Biochemist: An arginine sits in a loop of our target, a LysR family transcriptional regulator, followed by three glycines. How does the antibody Fv hold this site?

The target sequence is: MPSLSLRIDLDPDGRVGPGKIALLEQIEAMGSISAAARAVGMSYKRAWDLVEESNRIFGKPLVSTQAGGRRGGGAELTPAGTAVVRRYRAIEEAAGKAAALHMEALQAEIDGA

The starting design is: VH: QVQLQQSGPRLVRPSQTLSLTCAISGDSISSNFVKWSWIRQSPSRGLEWLGRTSVGVSRSNYYAVSVKSRITVNPDTSRNQFTLQLNSVTPEDTALYYCARWRYFDGSDSFDLYWGQGTLVTVSS VL: QSALTQPASVSGSPGQSITISCTGTSSDIGGFNFVSWYQQHPDKAPKVLLYDVSRRPSGVSSRFSGSKSGNTASLTISGLQAEDQADYHCSSQTSDLLWVFGGGTKLTVL

Computed backbone of the complex, before any changes:
Amino acid sequence: MPSLSLRIDLDPDGRVGPGKIALLEQIEAMGSISAAARAVGMSYKRAWDLVEESNRIFGKPLVSTQAGGRRGGGAELTPAGTAVVRRYRAIEEAAGKAAALHMEALQAEIDGA
Amino acid sequence: QVQLQQSGPRLVRPSQTLSLTCAISGDSISSNFVKWSWIRQSPSRGLEWLGRTSVGVSRSNYYAVSVKSRITVNPDTSRNQFTLQLNSVTPEDTALYYCARWRYFDGSDSFDLYWGQGTLVTVSS
Amino acid sequence: QSALTQPASVSGSPGQSITISCTGTSSDIGGFNFVSWYQQHPDKAPKVLLYDVSRRPSGVSSRFSGSKSGNTASLTISGLQAEDQADYHCSSQTSDLLWVFGGGTKLTVL
């Protein structure tokens, strides 16, 4: 079954795709950047780099963190981070709905029509 | 030491609202990075996650598809507790209900999960 | 029914190793490293044995181990003991950030 993968280029030079959004969603769901990184199969350093890049693209913190005590800290989305994820998923849904018939037709070209 | 104490009715009539409370001691409902959940268990369905809430910089709620039209999970910061409301119950909502607190920790990569004692709720005429 | 499929029962003798499976889809077990296993004795709340596929909380015996391959996660109990007789549950996150459980497996020790 075909699927759509979206990358959105924002002015002046931001790029938002499924990787950054999936990480933000996992941070919200798990309350931890390290746990989110493990859940999606990326290194902790890479996850932090993506968070910092996302903050830069939007010019404000998308993730709120707290430095740890004895066992370490945690992370969660800011209101801005929540809004970014919501908008991306709304765009993805709208694009998927609009593309559905063409995606089926594209898949049929592989199957030999 | 975190403890979760449940309270609420053990018998509810069909079509009514099931309301359960989970009181928290040894932690705050407003603690950052903590997820507060309701889970139920029945012989026919086993364990079933119902939903979660978190209280932090940005509040969030997630509900299982099977109950999402009927469920609300509400934090109550003034009483340090959270509630489950499940509307329009039927006998199929008969189950042992648990509240739970879970959290991942950065750094240590550890995970805490605490359960309430459980409340058996029967939905029957 | 249950979103994740577990065998209804398994049995083993003391000292043996047994494995309990938990099968989902690419939208849960296959897509995420977010599988947990729980042990539940009668009249008690479930207790976490493993999280994130294979990680053990402090205080859980190394006799409990976990893995996954494709859409199937596995809990292995080595050196089976009488006190391991219990119900075992699996859970996973879904792509919609929800949680789903398996139907549970009753383990009988001799």

Structural biologist: The structures and all changes in binding are predictions, not measurements. Numbering is sequential along each chain, and residues without a heavy-chain or light-chain label are the target's. CDR-H3 engages that arginine, R71, and the stretch from S32 to R38. CDR-H1 and CDR-H2 meet the strand around E76, while the light chain lies against helical residues such as Q26 and R38.

Biochemist: With the start as the incumbent, what does heavy-chain N32T+S60N do?

Structural biologist: The original asparagine hydrogen-bonds to Q66, and the serine to E28. The modelled interface deteriorates. Heavy-chain N60 keeps the E28 contacts, but heavy-chain T32 only grazes E76, so losing the Q66 bond without a replacement may be the cost.

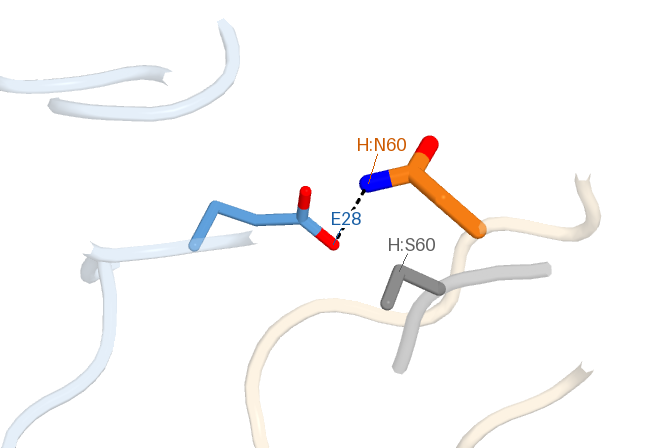
Heavy-chain S60N beside E28, with the old side chain gray, the new one orange and target residues blue. Only one of the repeated predictions is pictured each time, with dashes for its possible hydrogen bonds; the description keeps to bonds found in a majority of the models.

Biochemist: And heavy-chain F111Y + light-chain R55T?

Structural biologist: The phenylalanine just brushes R71, and the arginine rests against R38 despite their like charges. Here the modelled interface deteriorates sharply. No reliable pose emerges, so there are no contacts to tell us which mutation is responsible.

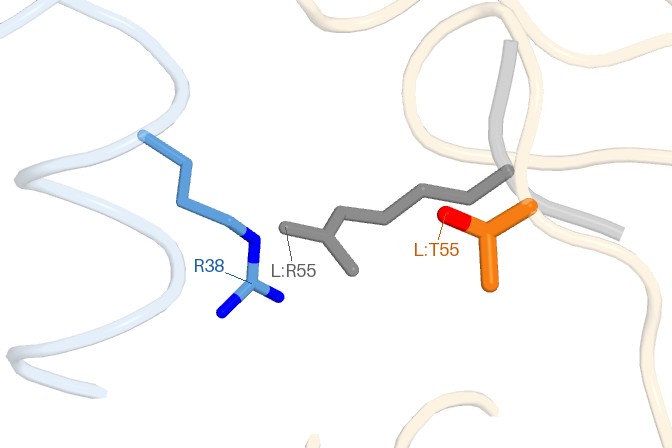
Light-chain R55T beside target R38.

Biochemist: What about heavy-chain N32R+S60T?

Structural biologist: These again replace the partners of Q66 and E28. The modelled interface improves, and this design becomes the incumbent. Heavy-chain R32 hydrogen-bonds to S64 and forms a salt bridge with E76, while heavy-chain T60 lies against E28. A long cation reaching the acidic strand residue is a plausible reason, though neither mutation is tested alone.

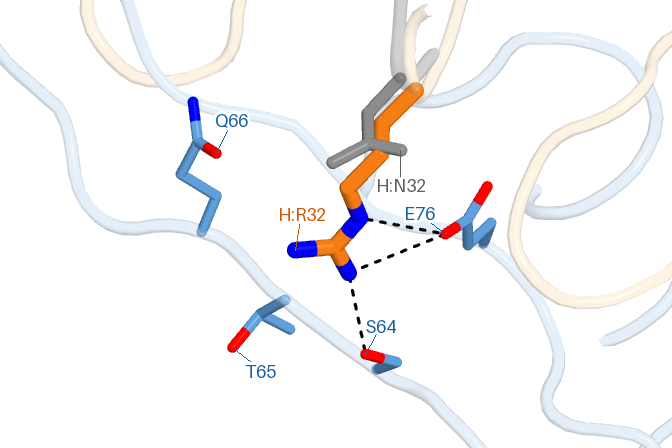
Heavy-chain N32R with target S64, Q66 and E76.

Biochemist: How does heavy-chain V57I + light-chain D52E fare?

Structural biologist: The valine touches E76 and P79, with its backbone bonded to E76, and the aspartate pairs with R38. The modelled interface is essentially unchanged, so the incumbent stays. The glutamate preserves the salt bridge, and the isoleucine contacts E76 and T78 without the backbone bond. These conservative changes seem to roughly balance.

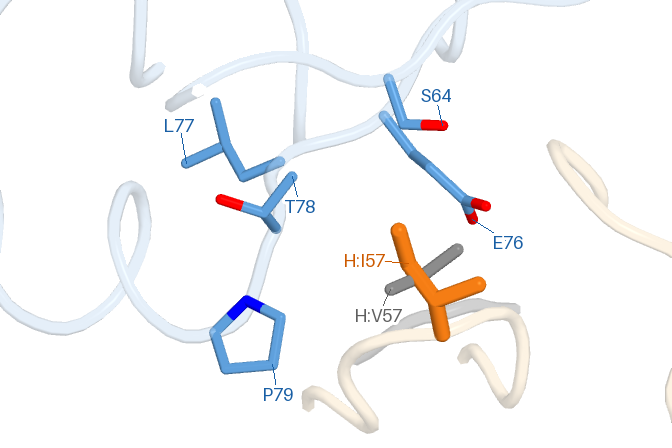
Heavy-chain V57I with target E76, T78 and P79.

Biochemist: What happens with heavy-chain W102M+D106E?

Structural biologist: The tryptophan skims A29 and M30. The aspartate is heavily engaged, bonding to the S32 and S34 side chains and the backbones of I33, S34 and G73. The modelled interface improves, and both mutations carry forward. Heavy-chain E106 keeps the backbone bonds and trades the S34 hydroxyl for that of Y44, while heavy-chain M102 hardly reaches A29. The longer acid may fit better, but the methionine could contribute too.

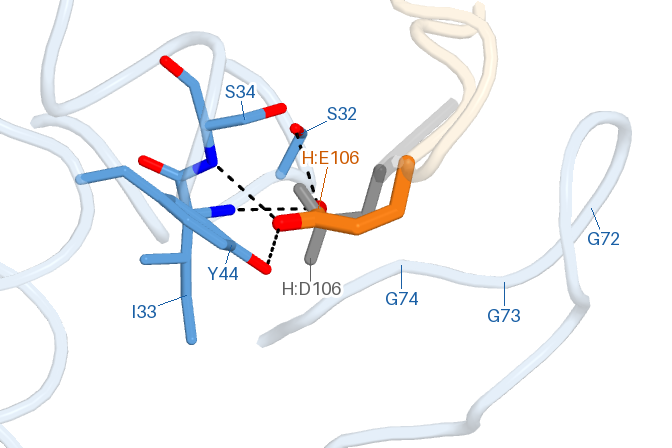
Heavy-chain D106E with target S32, I33, S34, Y44 and G73.

Biochemist: And heavy-chain E106D + light-chain Q93E?

Structural biologist: The glutamate holds the network just described, and the glutamine hydrogen-bonds to Q26. The modelled interface deteriorates greatly. Heavy-chain D106 switches back from Y44 to S34, and light-chain E93 loses the Q26 bond. Both could matter, since a charge without a partner is often costly at an interface.

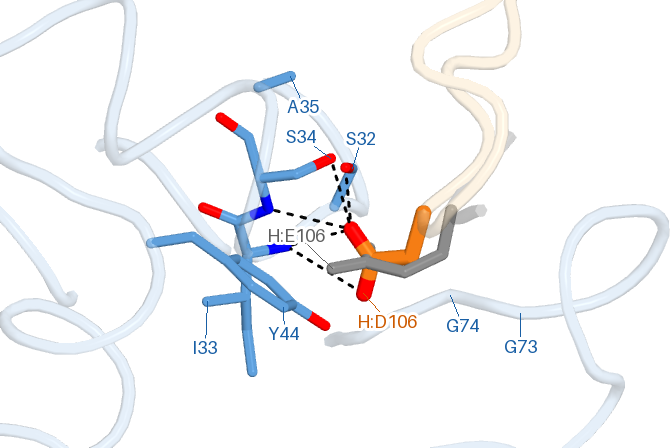
Heavy-chain E106D with target S32, S34, Y44 and G73.

Biochemist: What comes of heavy-chain R32P+S58G?

Structural biologist: In the incumbent, the arginine bonds to S64, Q66 and E76, and the serine leans on P79. With this pair the modelled interface deteriorates. Proline makes only glancing contact with Q66, glycine has no stable partner, and heavy-chain V57 loses its backbone bond to E76. The hold on this strand probably loosens.

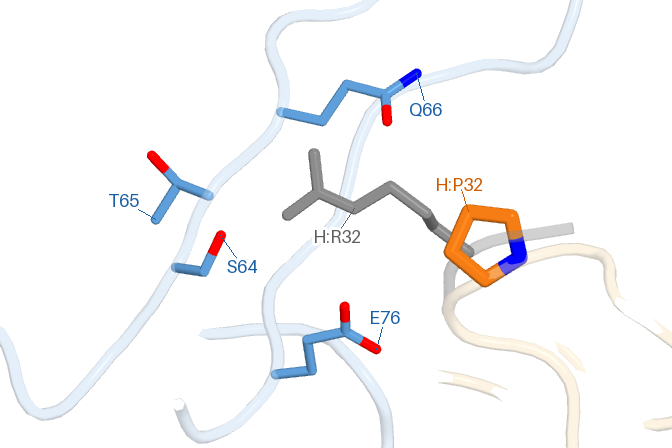
Heavy-chain R32P with target S64, Q66 and E76.

Biochemist: How about heavy-chain M102T+E106D?

Structural biologist: The methionine has only marginal contact with A29, while the glutamate spans S32, Y44 and G73. The modelled interface deteriorates severely. Threonine finds no lasting contact, and aspartate again bonds to S34 instead of Y44. The shorter acid may be part of it, but such modest contact changes don't explain the size of the drop.

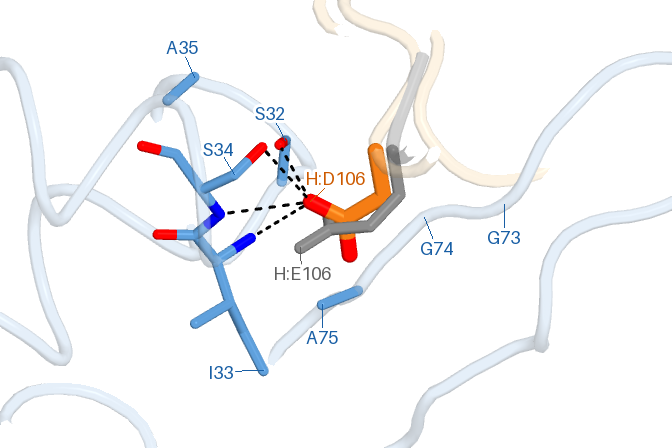
Heavy-chain E106D with target S32, S34, G73 and G74.

Biochemist: And heavy-chain E106D + light-chain R55Y?

Structural biologist: The glutamate reaches Y44, and the arginine sits against R38. The modelled interface deteriorates. Tyrosine keeps the R38 packing without the like charge, and aspartate touches Y44 without bonding to it. All three designs that restore aspartate fall behind, which suggests glutamate suits this position, although each carries a second mutation.

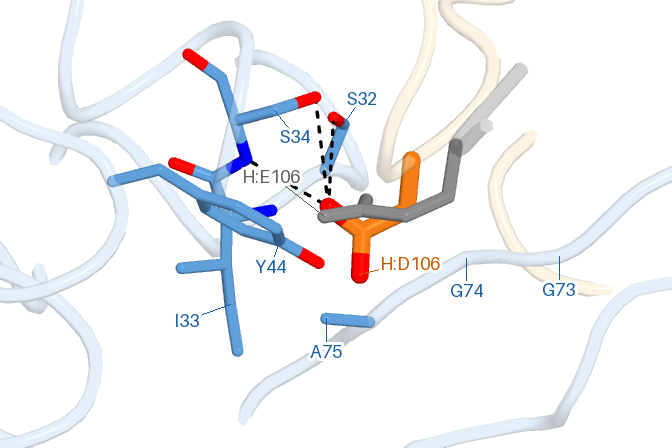
Heavy-chain E106D with target S32, I33, S34 and Y44.

Biochemist: What does heavy-chain R52K+V57T give?

Structural biologist: The arginine scarcely meets A29, and the valine lies on E76 and bonds to it through its backbone. The modelled interface deteriorates. Yet lysine gains a hydrogen bond to the A29 backbone, and threonine gains one to the L77 backbone. The contacts don't account for the result; perhaps the new bonds fail to repay the cost of shedding water.

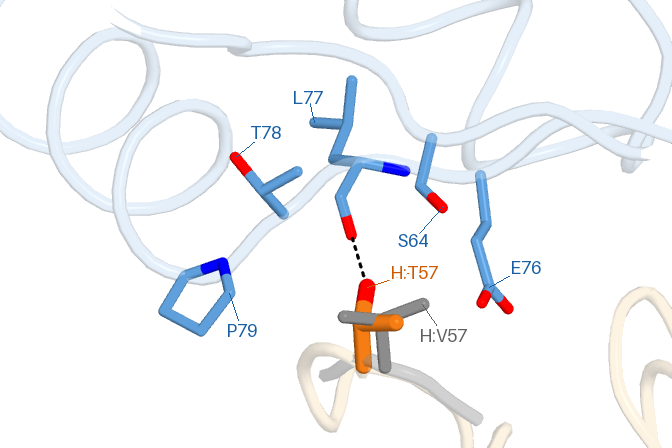
Heavy-chain V57T with target E76 and L77.

Biochemist: What about heavy-chain Y104R+D109P?

Structural biologist: The tyrosine covers M30 and A35, and the aspartate bonds to S34 and forms a salt bridge with R38. The modelled interface deteriorates by a wide margin. Heavy-chain R104 retains the packing but brings positive charge near R38, while proline loses the aspartate's contacts. Swapping attraction for repulsion there is a likely cause, and proline may also distort the loop.

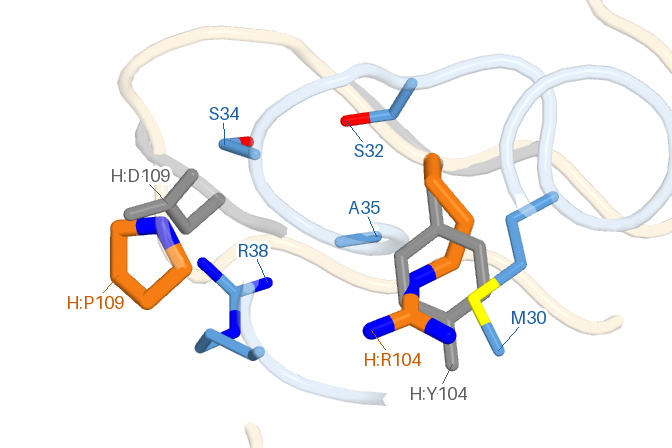
Heavy-chain Y104R+D109P with target M30, S34, A35 and R38.

Biochemist: And heavy-chain F105S + light-chain L97H?

Structural biologist: The phenylalanine lies against R71, and the leucine against E25 and A29. In this design the modelled interface deteriorates. Serine only grazes R71 and G73, and histidine keeps E25 alone. Heavy-chain R52 gains a salt bridge to E28, but the lost nonpolar packing apparently outweighs it.

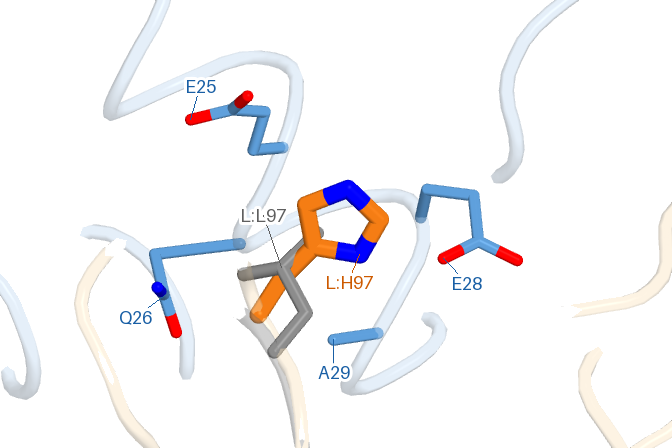
Light-chain L97H with target E25, Q26, E28 and A29.

Biochemist: How does heavy-chain S58Q+G107K fare?

Structural biologist: The serine contacts P79, and the glycine just brushes G69. The modelled interface improves, making this the incumbent. Glutamine keeps P79 and hydrogen-bonds to T82 and the backbones of L77 and T78. Lysine forms a backbone-to-backbone bond with R71, and heavy-chain D112 regains a salt bridge to R71. The glutamine's reach, a better-seated CDR-H3, or both could explain it.

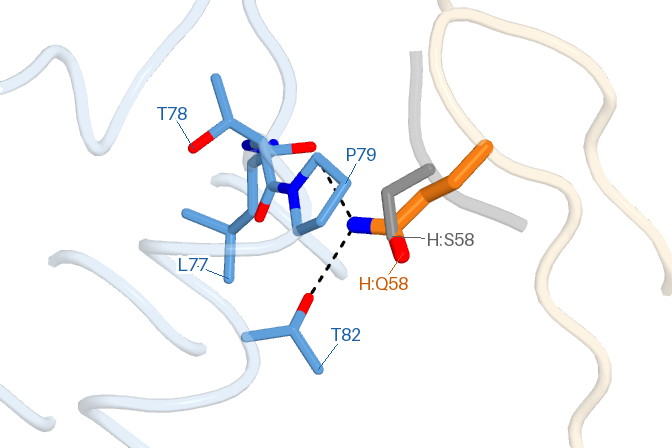
Heavy-chain S58Q with target L77, T78, P79 and T82.

Biochemist: What happens with heavy-chain V57N + light-chain L97I?

Structural biologist: The valine rests on E76, and the leucine on E25. The modelled interface deteriorates. Asparagine adds a hydrogen bond to E76 and isoleucine adds contact with A29, so the contacts offer no explanation. Both polar replacements for heavy-chain V57 occur in losing designs, hinting that a nonpolar side chain fits better.

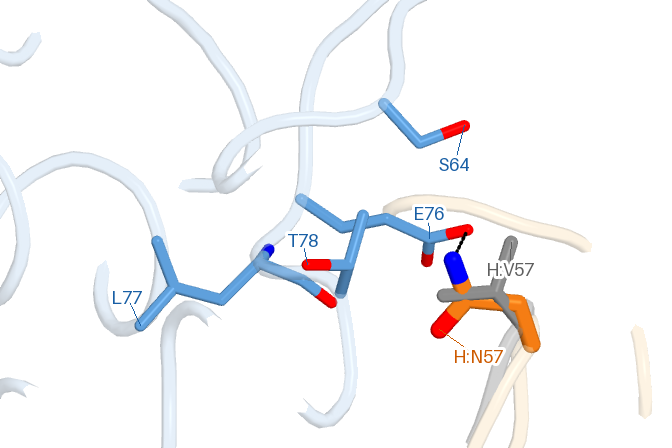
Heavy-chain V57N with target S64, E76, L77 and T78.

Biochemist: And heavy-chain R32K+Y104V?

Structural biologist: The arginine bonds to S64 and E76, and the tyrosine covers M30 and A35. The modelled interface deteriorates steeply. Lysine keeps the charge but neither bond. Valine touches S32 and A35 but misses M30, and heavy-chain D109 loses its S34 bond. Both replacements may simply lack the reach or shape required.

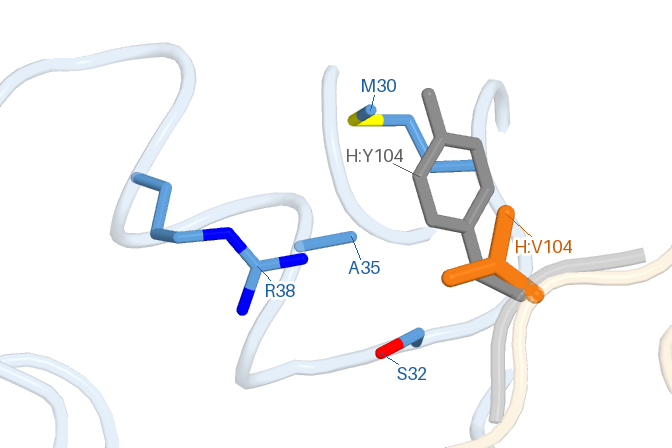
Heavy-chain Y104V with target M30, S32, A35 and R38.

Biochemist: What does heavy-chain R32D+E106L do?

Structural biologist: The arginine pairs with E76, and the glutamate bonds to S32 and the backbones of I33, S34 and G73. The modelled interface deteriorates drastically, and no dependable pose is found. Chemistry suggests that aspartate would repel E76, and leucine's side chain cannot accept the glutamate's hydrogen bonds.

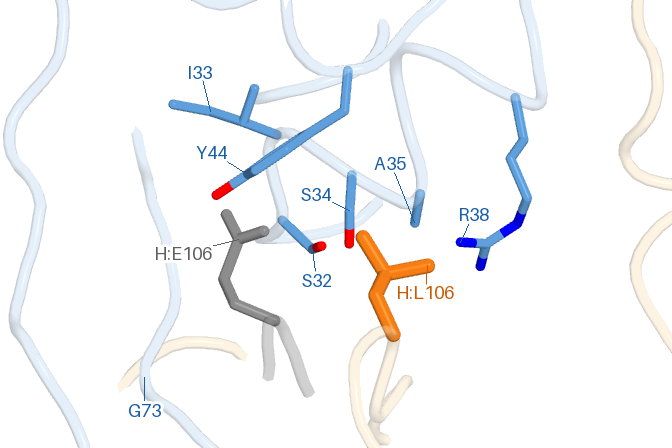
Heavy-chain E106L laid onto the earlier design's pose, with target S32, I33, S34 and Y44.

Biochemist: How about heavy-chain Q58S + light-chain Q93Y?

Structural biologist: The heavy-chain glutamine bonds to L77, T78 and T82, and the light-chain one to Q26. The modelled interface deteriorates greatly. Serine retains only P79, while tyrosine shifts to A29, touching it and bonding to its backbone. Giving up both glutamines' hydrogen bonds is the probable cost, though their shares can't be separated.

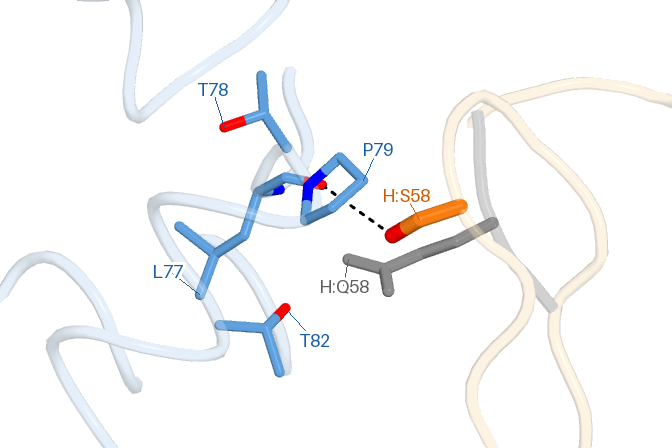
Heavy-chain Q58S with target L77, T78, P79 and T82.

Biochemist: Which design is best overall?

Structural biologist: The incumbent, carrying heavy-chain N32R+S58Q+S60T+W102M+D106E+G107K with the light chain unchanged. Its modelled interface improves greatly on the start and is predicted with confidence.

Its sequence is: VH: QVQLQQSGPRLVRPSQTLSLTCAISGDSISSRFVKWSWIRQSPSRGLEWLGRTSVGVQRTNYYAVSVKSRITVNPDTSRNQFTLQLNSVTPEDTALYYCARMRYFEKSDSFDLYWGQGTLVTVSS VL: QSALTQPASVSGSPGQSITISCTGTSSDIGGFNFVSWYQQHPDKAPKVLLYDVSRRPSGVSSRFSGSKSGNTASLTISGLQAEDQADYHCSSQTSDLLWVFGGGTKLTVL

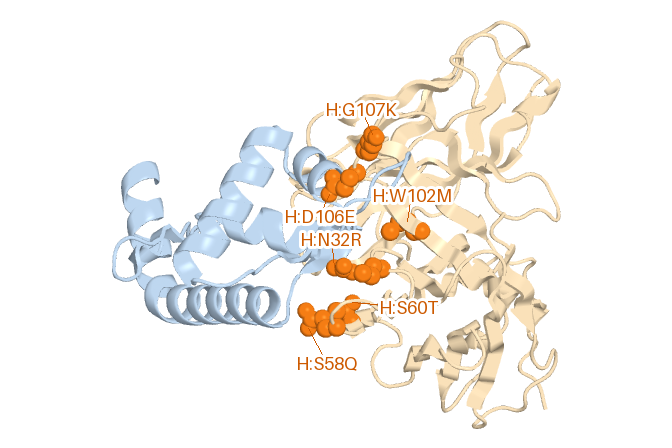
The whole final complex, with the target pale blue, the binder pale orange and side chains that differ from the start as orange spheres.

Biochemist: So what does this target want from a binder?

Structural biologist: The mutations come in pairs, so single-position preferences are inferences. In CDR-H3, the predictions favor a glutamate at heavy-chain 106 to accept hydrogen bonds around S32 to S34, with aromatic rings at heavy-chain 104 and 105 to cover M30 and R71. They favor keeping acids opposite the target's arginines: heavy-chain D109 and light-chain D52 for R38, and heavy-chain D112 for R71.

Around that core, they favor arginine at heavy-chain 32 for S64 and E76, a branched nonpolar residue at heavy-chain 57, and glutamines at heavy-chain 58 and light-chain 93 to reach T82 and Q26. They disfavor shortening or removing the acid at heavy-chain 106, adding positive charge near R38, and shrinking the aromatic side chains. Extra hydrogen bonds alone are a poor guide, since some designs gain them while the modelled interface deteriorates.